Q: The target is a helix-turn-helix domain-containing protein from candidate division WOR-1 bacterium DG_54_3, possibly just one domain of it.

Target sequence: MERENGENKKGFPNTGFTIIHKDFIKNWTKIIGTGPTMLYLQLLSYCYGNKKHAWPSVGTLGKRMGVTKNTIRKHREVLIKYGLIEKMYQRKSANGDYQTNLYQIAKSDKLPELNHVE

Starting minibinder: DKGRTYFLAAYAFLQAVLSGEIDLDKIKNEPKVYKVGNLFILTTRVLEDKIKEKEVKRLVRIARRLHKKTGKPVLIVIVLKNGEILLRVIQ

A model of the two together, with the target as the first chain:
Amino acid sequence: MERENGENKKGFPNTGFTIIHKDFIKNWTKIIGTGPTMLYLQLLSYCYGNKKHAWPSVGTLGKRMGVTKNTIRKHREVLIKYGLIEKMYQRKSANGDYQTNLYQIAKSDKLPELNHVE
Amino acid sequence: DKGRTYFLAAYAFLQAVLSGEIDLDKIKNEPKVYKVGNLFILTTRVLEDKIKEKEVKRLVRIARRLHKKTGKPVLIVIVLKNGEILLRVIQ
């Protein structure tokens, strides 16, 4: 079963809310820029329930954000640099075809330390 | 698609916060509607670290009526006592 039948930690079952801390909205945008911030929010929207993993294609992300694939890759490198993407895995099908990358996302309760954020 | 609408709503919200149009620290425990470009943002604060299902249903109902009336997306923004923000687009 892809979803838990009980409530998530925010008291609402399976409602599709994205969760972010207000300190991230207020403070991290100044450090990493608007583009990387929006990419992070997009990735968080795929992390249903308590799940920390997301696997949208670069093409899907670009279409949704209205930017090129190269712009997404640039923003992604910023998220990796600051630890907001904890891990990224390249995947292949049994036929050797590349699939979308699997991302492990840092959630708001474990935001990494930043040199410019206090 | 839904992902694009969520992006546009979240972007509008981010810009409203950065400009001071929405002050996250001054959001009250009452629904308030902001018009931001071609969409609406419906904010409230909850005085606990969780929101009750009844209150979520109330906010969704307000957002759906606003969407039906205007044809525009509505981003629900719920600020919890612990500082977490819950975001959901209604379209």

A: All structures and binding effects here are model predictions, and experiments might show something different.

Q: Round 1 edits the binder with Phe7Tyr + Thr44Gln. Phe7, in its first helix, rests against target Met38, Gln42, Arg64 and Met65; Thr44 has no steady contact. What happens?

A: The pair is predicted to be tolerated, and the starting design remains the incumbent. Tyr7 keeps the same four partners, suggesting room for its hydroxyl, while Gln44 stays off the interface.

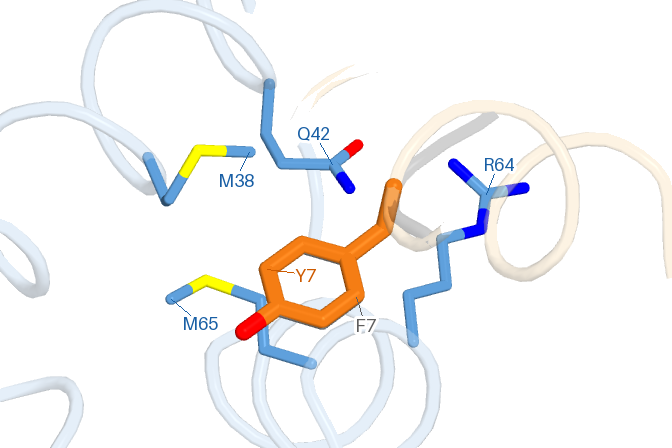
Phe7Tyr beside target Met38, Gln42, Arg64 and Met65, with the old side chain gray, the new one orange and target residues blue. Here and below, any dashes link polar atoms that lie close in one sampled model; a bond that most other predictions lack is treated as absent in the text.

Q: Round 2 tries Tyr11Thr + Glu84Ala. Tyr11 covers target Thr34 and Met38. Glu84, in the binder's fourth strand, touches target Ile19 and hydrogen-bonds to Ser108.

A: The modelled interaction gets weaker, so both are dropped. Thr11 reaches only Met38, and Ala84 loses the hydrogen bond and merely grazes the target. Either shortened side chain could be responsible.

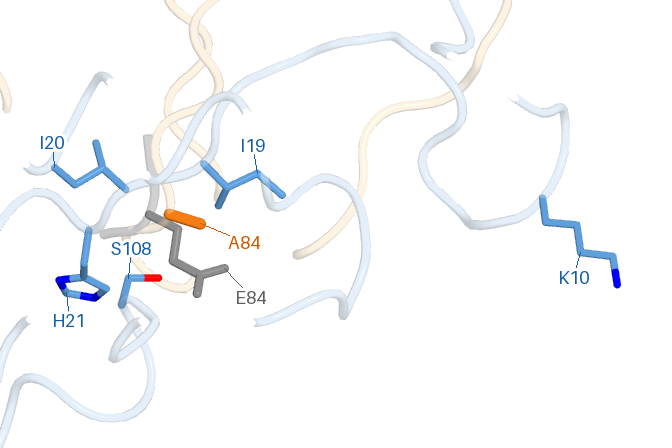
Glu84Ala with target Ile19, Ile20, His21 and Ser108.

Q: What about Leu18Trp + Leu87Ile in round 3? Leu18 touches target Thr29, and Leu87 pairs backbone to backbone with target Thr18.

A: The predicted effect is neutral, and the incumbent stays. Trp18 hydrogen-bonds to Thr29 and reaches Thr34; Ile87 keeps the pairing and adds packing against Thr18 and Ile20. Other contacts shift, with binder Leu14 trading target Met38 for Leu41, so gains and losses may cancel.

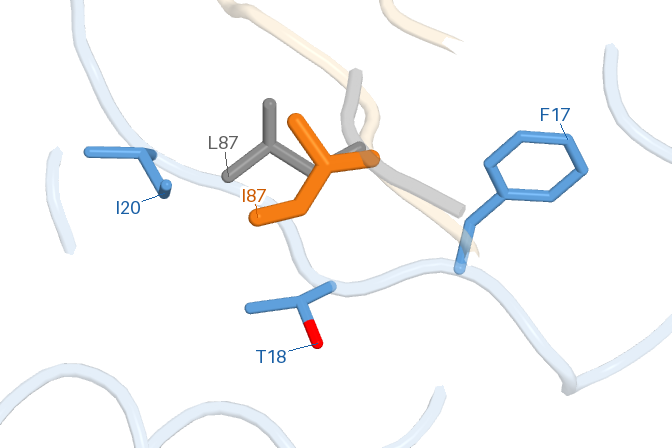
Leu87Ile with target Phe17, Thr18 and Ile20.

Q: Round 4 is Tyr6Ser + Leu24Glu. Tyr6 hydrogen-bonds to target Thr18 and lies against it and Ser45. Leu24, in a loop, nestles among target Lys22, Ile25 and Lys26.

A: This is predicted to be severely damaging and is discarded. Ser6 retains the hydrogen bond but loses Ser45, Glu24 hardly meets the target, and binder Asp1, Arg4 and Phe7 lose interactions with target Arg64. Lost hydrophobic bulk at either site is a plausible cause, and nearby lysines apparently do not make up for it by attracting the glutamate.

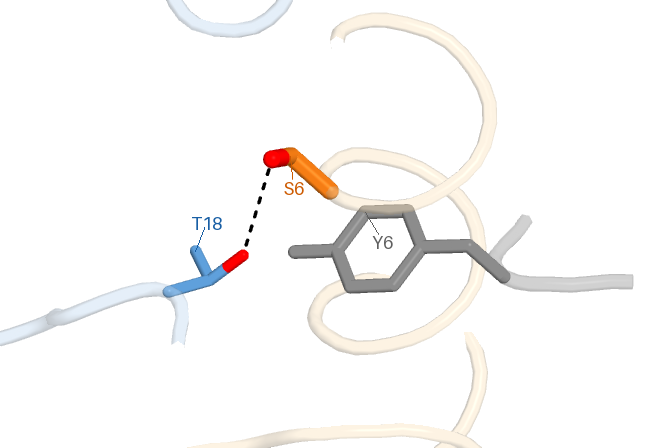
Tyr6Ser near target Thr18, with the old binder laid onto the new pose.

Q: Round 5 brings Tyr6Phe + Phe7Tyr. Tyr6 has its hydrogen bond and packing at target Thr18 and Ser45, and Phe7 sits by target Met38, Gln42, Arg64 and Met65. How does that fare?

A: The modelled interaction gets stronger, making this the new incumbent. Both rings keep their packing partners, though Phe6 gives up the hydrogen bond. Since Phe7Tyr changed little in round 1, position 6 may matter more, perhaps because burying a hydroxyl there costs more than its bond repays. Neither edit appears alone, however.

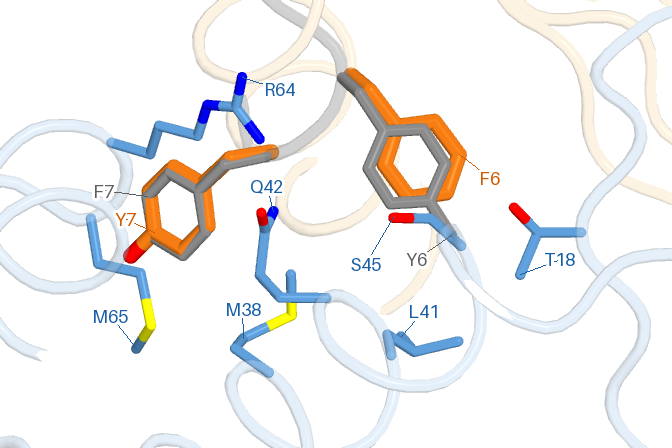
Tyr6Phe + Phe7Tyr with target Thr18, Met38, Gln42, Ser45, Arg64 and Met65.

Q: Round 6 tests Leu87Ile + Arg88Asn. Leu87 pairs with target Thr18. Arg88 hydrogen-bonds to the backbone of target Thr15 and lies along Thr15, Gly16 and Phe17.

A: Predicted binding is essentially unchanged, so neither is kept. Ile87 preserves the pairing and adds side-chain contact with Thr18. Asn88 loses Thr15 but still touches Gly16 and Phe17, suggesting that the arginine's hydrogen bond is dispensable.

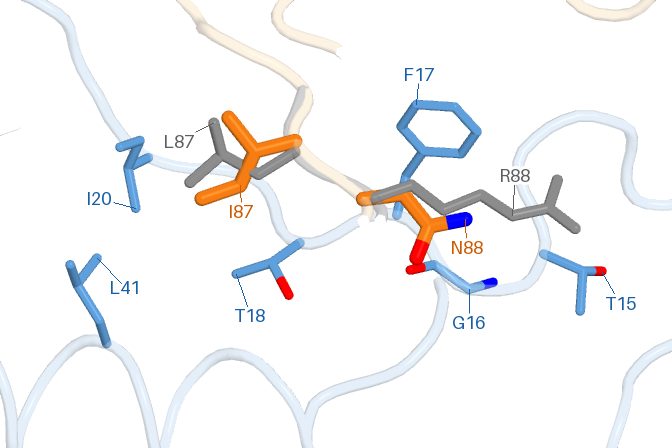
Leu87Ile + Arg88Asn with target Thr15, Gly16, Phe17, Thr18 and Ile20.

Q: In round 7, Ile51Arg + Arg88Ser changes a loop residue with no steady contact and the same arginine beside target Thr15, Gly16 and Phe17.

A: These are predicted to be tolerated, leaving the incumbent in place. Arg51 finds no partner, Ser88 touches only Phe17, and binder Ile85 stops packing against target Ile20. Position 88 seems not to need a long side chain.

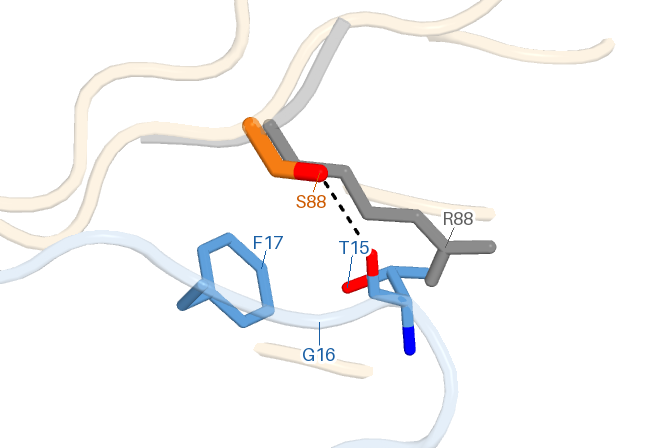
Arg88Ser with target Thr15, Gly16 and Phe17.

Q: Round 8 makes Arg4Trp + Leu14Met in the first helix. Arg4 leans on target Arg64 and hydrogen-bonds to its backbone. Leu14 fits among target Ile25, Thr29, Thr37 and Met38.

A: The predicted effect is strongly negative, and the pair is rejected. Trp4 spreads over Arg64, Met65 and Gly66 without the hydrogen bond. Met14 exchanges Thr37 and Met38 for Leu41, while binder Tyr7 and Leu18 each lose a partner. The missing bond, the altered fit or both may unsettle the helix.

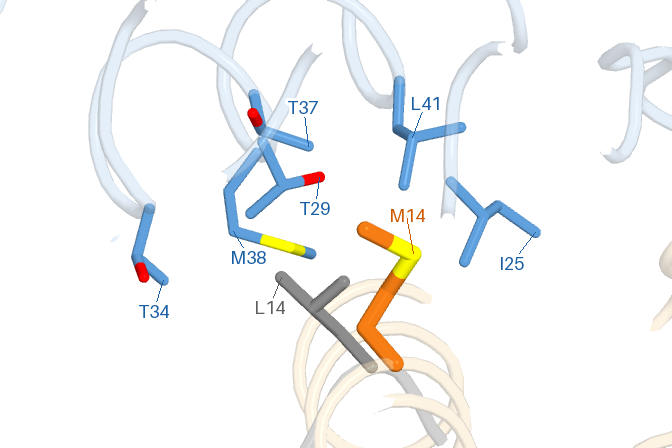
Leu14Met with target Ile25, Thr29, Thr34, Thr37, Met38 and Leu41.

Q: And Gly3Ser + Phe6Tyr in round 9? Gly3 only brushes target Gln42 and Arg64, while Phe6 rests on target Thr18 and Ser45.

A: The modelled interaction weakens, so Gly3 and Phe6 stay. Ser3 gains a hydrogen bond to Arg64, and Tyr6 regains its bond to Thr18, so extra hydrogen bonds are no guarantee of improvement. The result fits a preference for phenylalanine at 6, although Ser3 could contribute.

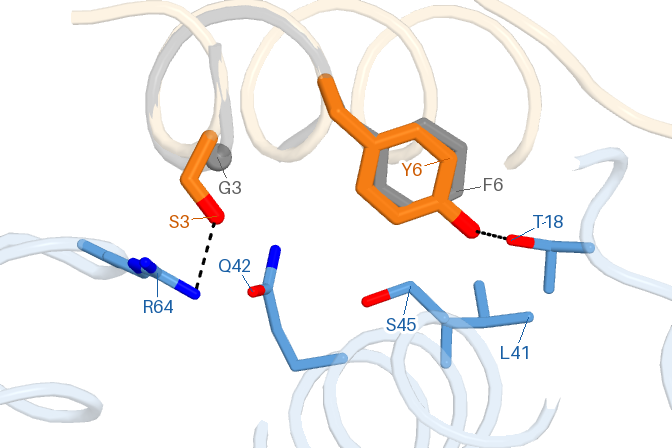
Gly3Ser + Phe6Tyr with target Thr18, Gln42, Ser45 and Arg64.

Q: Round 10 has Gln15Asn + Lys50Asn. Gln15 skims target Thr34, and Lys50, in a loop, has no lasting contact.

A: The predicted effect is neutral, and neither edit is adopted. Neither asparagine holds a steady contact, so there was probably little to lose.

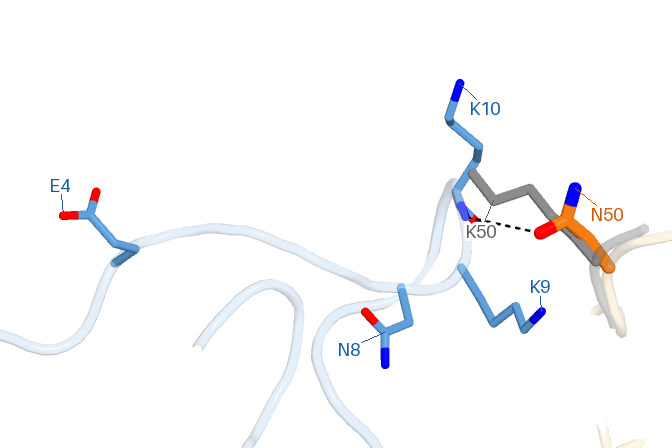
Lys50Asn with target Glu4, Asn8, Lys9 and Lys10.

Q: Round 11 combines Gly3Asp + Leu86Met. Gly3 lies lightly against target Gln42 and Arg64; Leu86, in the fourth strand, contacts target Phe17 and Ile19.

A: The modelled interaction holds about level, and so the incumbent stands. Asp3 forms salt bridges with target Arg3 and Arg64, and Met86 keeps both hydrophobic partners. Salt bridges must compete with water, which may be why they bring no evident gain.

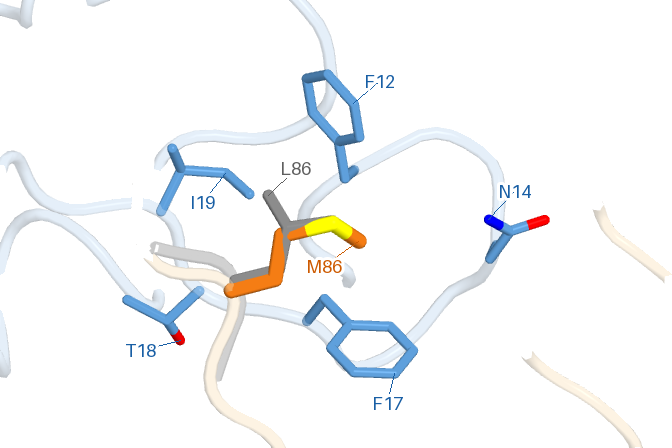
Leu86Met with target Phe12, Phe17 and Ile19.

Q: Round 12 is Arg4Leu + Leu86Phe. Arg4 bonds to the backbone of target Arg64, and Leu86 sits against target Phe17 and Ile19.

A: That is predicted to be damaging, and both are set aside. Leu4 still touches Arg64, but its side chain cannot hydrogen-bond. Phe86 keeps the leucine's partners. The lost bond is the more visible explanation, though the larger ring might also fit poorly.

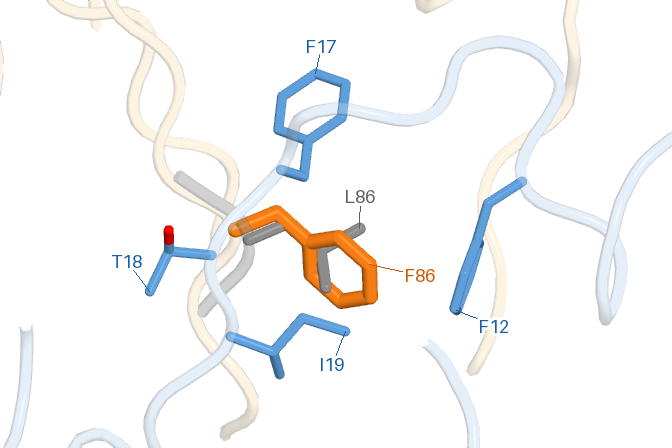
Leu86Phe with target Phe12, Phe17, Thr18 and Ile19.

Q: What follows from Arg4Tyr + Tyr7Phe in round 13? Both old residues touch target Arg64, Arg4 with a hydrogen bond, and Tyr7 also meets target Met38, Gln42 and Met65.

A: The predicted effect is negative, so the incumbent keeps both residues. Tyr4 touches only Met65, Phe7 retains just Met38 and Met65, and binder Phe6 loses target Ser45. All three replacements of Arg4 lose its backbone bond and fare worse, which suggests an anchoring role, though each comes with a second edit.

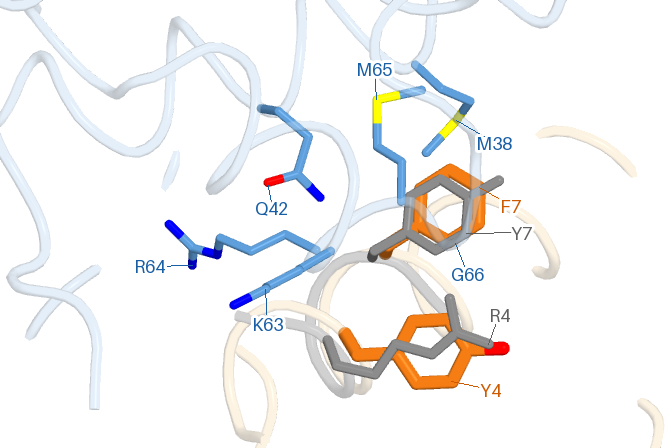
Arg4Tyr + Tyr7Phe with target Met38, Gln42, Arg64, Met65 and Gly66.

Q: Round 14 tries Ala10Val + Ile85Tyr. Ala10, in the first helix, grazes target Met38 and Leu41. Ile85 pairs with the backbone of target Ile20 and fits against Ile20 and Lys22.

A: The modelled interaction gets much weaker, and neither edit survives. Val10 presses on Met38 and Tyr85 keeps its partners, but binder Asn82 loses its backbone bond to target His21, and binder Asp25 its salt bridge to target Lys22. Added bulk at either position may push neighboring contacts apart.

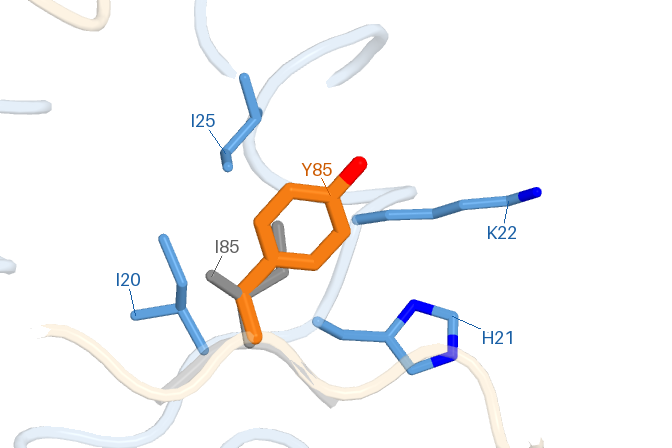
Ile85Tyr with target Ile20, His21, Lys22 and Ile25.

Q: Round 15 introduces Ala10Ser + Glu84Asn. Ala10 just reaches target Met38 and Leu41. In the incumbent, Glu84 touches target Ile19 and lies near the like-charged target Asp109.

A: The pair is predicted to be advantageous and becomes the incumbent. Ser10 stays in light contact, now also with Gln42. Asn84 keeps Ile19 without the negative charge, while binder Asp1 loses its salt bridge to target Arg64. Reduced repulsion or a better fit could help, but the two edits cannot be separated.

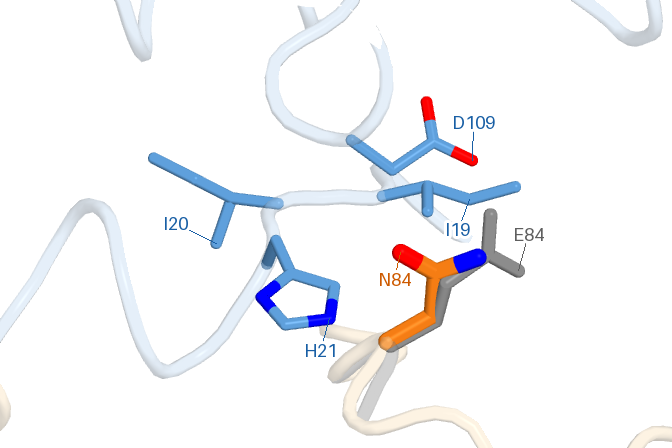
Glu84Asn with target Ile19, Ile20, His21 and Asp109.

Q: Round 16 makes Leu18Phe + Arg88Lys. Leu18 touches target Thr29, and Arg88 runs along target Thr15, Gly16 and Phe17, bonding to the Thr15 backbone.

A: They are predicted to be tolerated but are not carried forward. Phe18 adds target Ile25, while neighboring binder Leu14 and Val17 lose contacts, and Lys88 keeps only Phe17. As in round 3, a ring at 18 seems to redistribute packing without improving it.

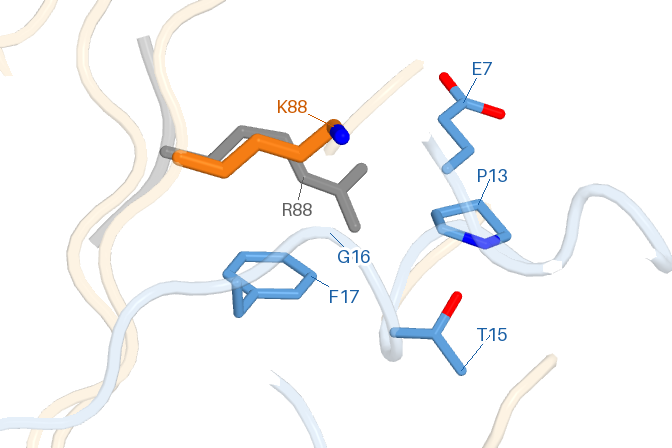
Arg88Lys with target Thr15, Gly16 and Phe17.

Q: Round 17 pairs Asp1Ser + Asn84Asp. Asp1 now has no steady partner, and Asn84 rests on target Ile19.

A: The predicted effect is neutral, so the incumbent remains. Ser1 stays free, Asp84 still touches Ile19, and binder Phe6 picks up target Gln42. Restoring a negative charge at 84 without apparent cost casts doubt on charge alone explaining round 15. A side chain shorter than glutamate that still reaches Ile19 may matter, or Ser10 may.

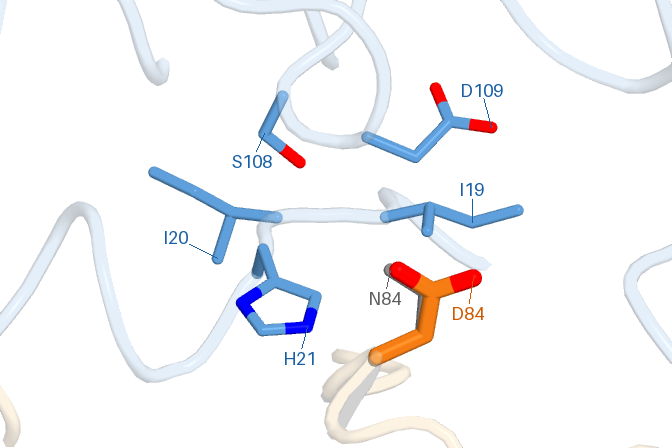
Asn84Asp with target Ile19, His21, Ser108 and Asp109.

Q: Which design is best overall?

A: The round 15 design, carrying Tyr6Phe + Phe7Tyr + Ala10Ser + Glu84Asn. It is predicted to bind better than the start, with a confidently modelled interface.

Final sequence: DKGRTFYLASYAFLQAVLSGEIDLDKIKNEPKVYKVGNLFILTTRVLEDKIKEKEVKRLVRIARRLHKKTGKPVLIVIVLKNGNILLRVIQ

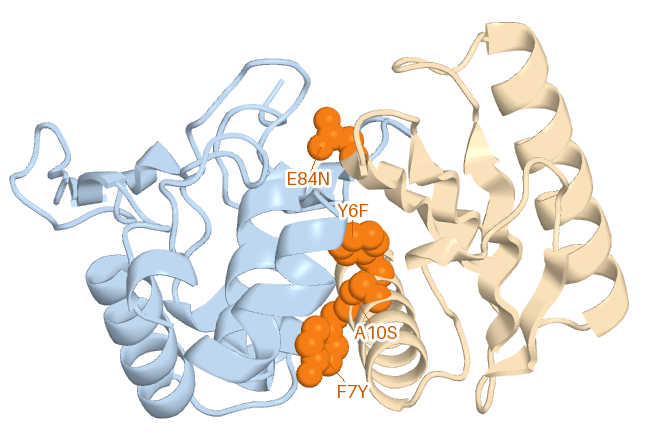
The whole final complex, with the target pale blue, the binder pale orange and side chains that differ from the start as orange spheres.

Q: What does this target want from a binder?

A: The predictions favor a helix and a strand working together, though the paired edits leave individual roles uncertain. On the binder's first helix, they favor arginine at 4 for the backbone of target Arg64, phenylalanine at 6, aromatic rings at 7 and 11 around target Met38, a small residue at 10 and leucine at 14. In the following loop, Leu24 and Asp25 supply hydrophobic packing and negative charge beside target Lys22 and Lys26.

Binder residues 82 to 87 make backbone bonds along target Thr18 to Lys22. Here the predictions favor asparagine or aspartate at 84, isoleucine at 85, and leucine or methionine at 86 against target Phe17 and Ile19. Positions 18 and 88 accept several side chains.

The changes to avoid, going by the weaker predictions, are replacing Arg4, shrinking the rings at 6 or 11, charging position 24 and enlarging 10 or 85. Added hydrogen bonds and salt bridges bring no reliable predicted gain.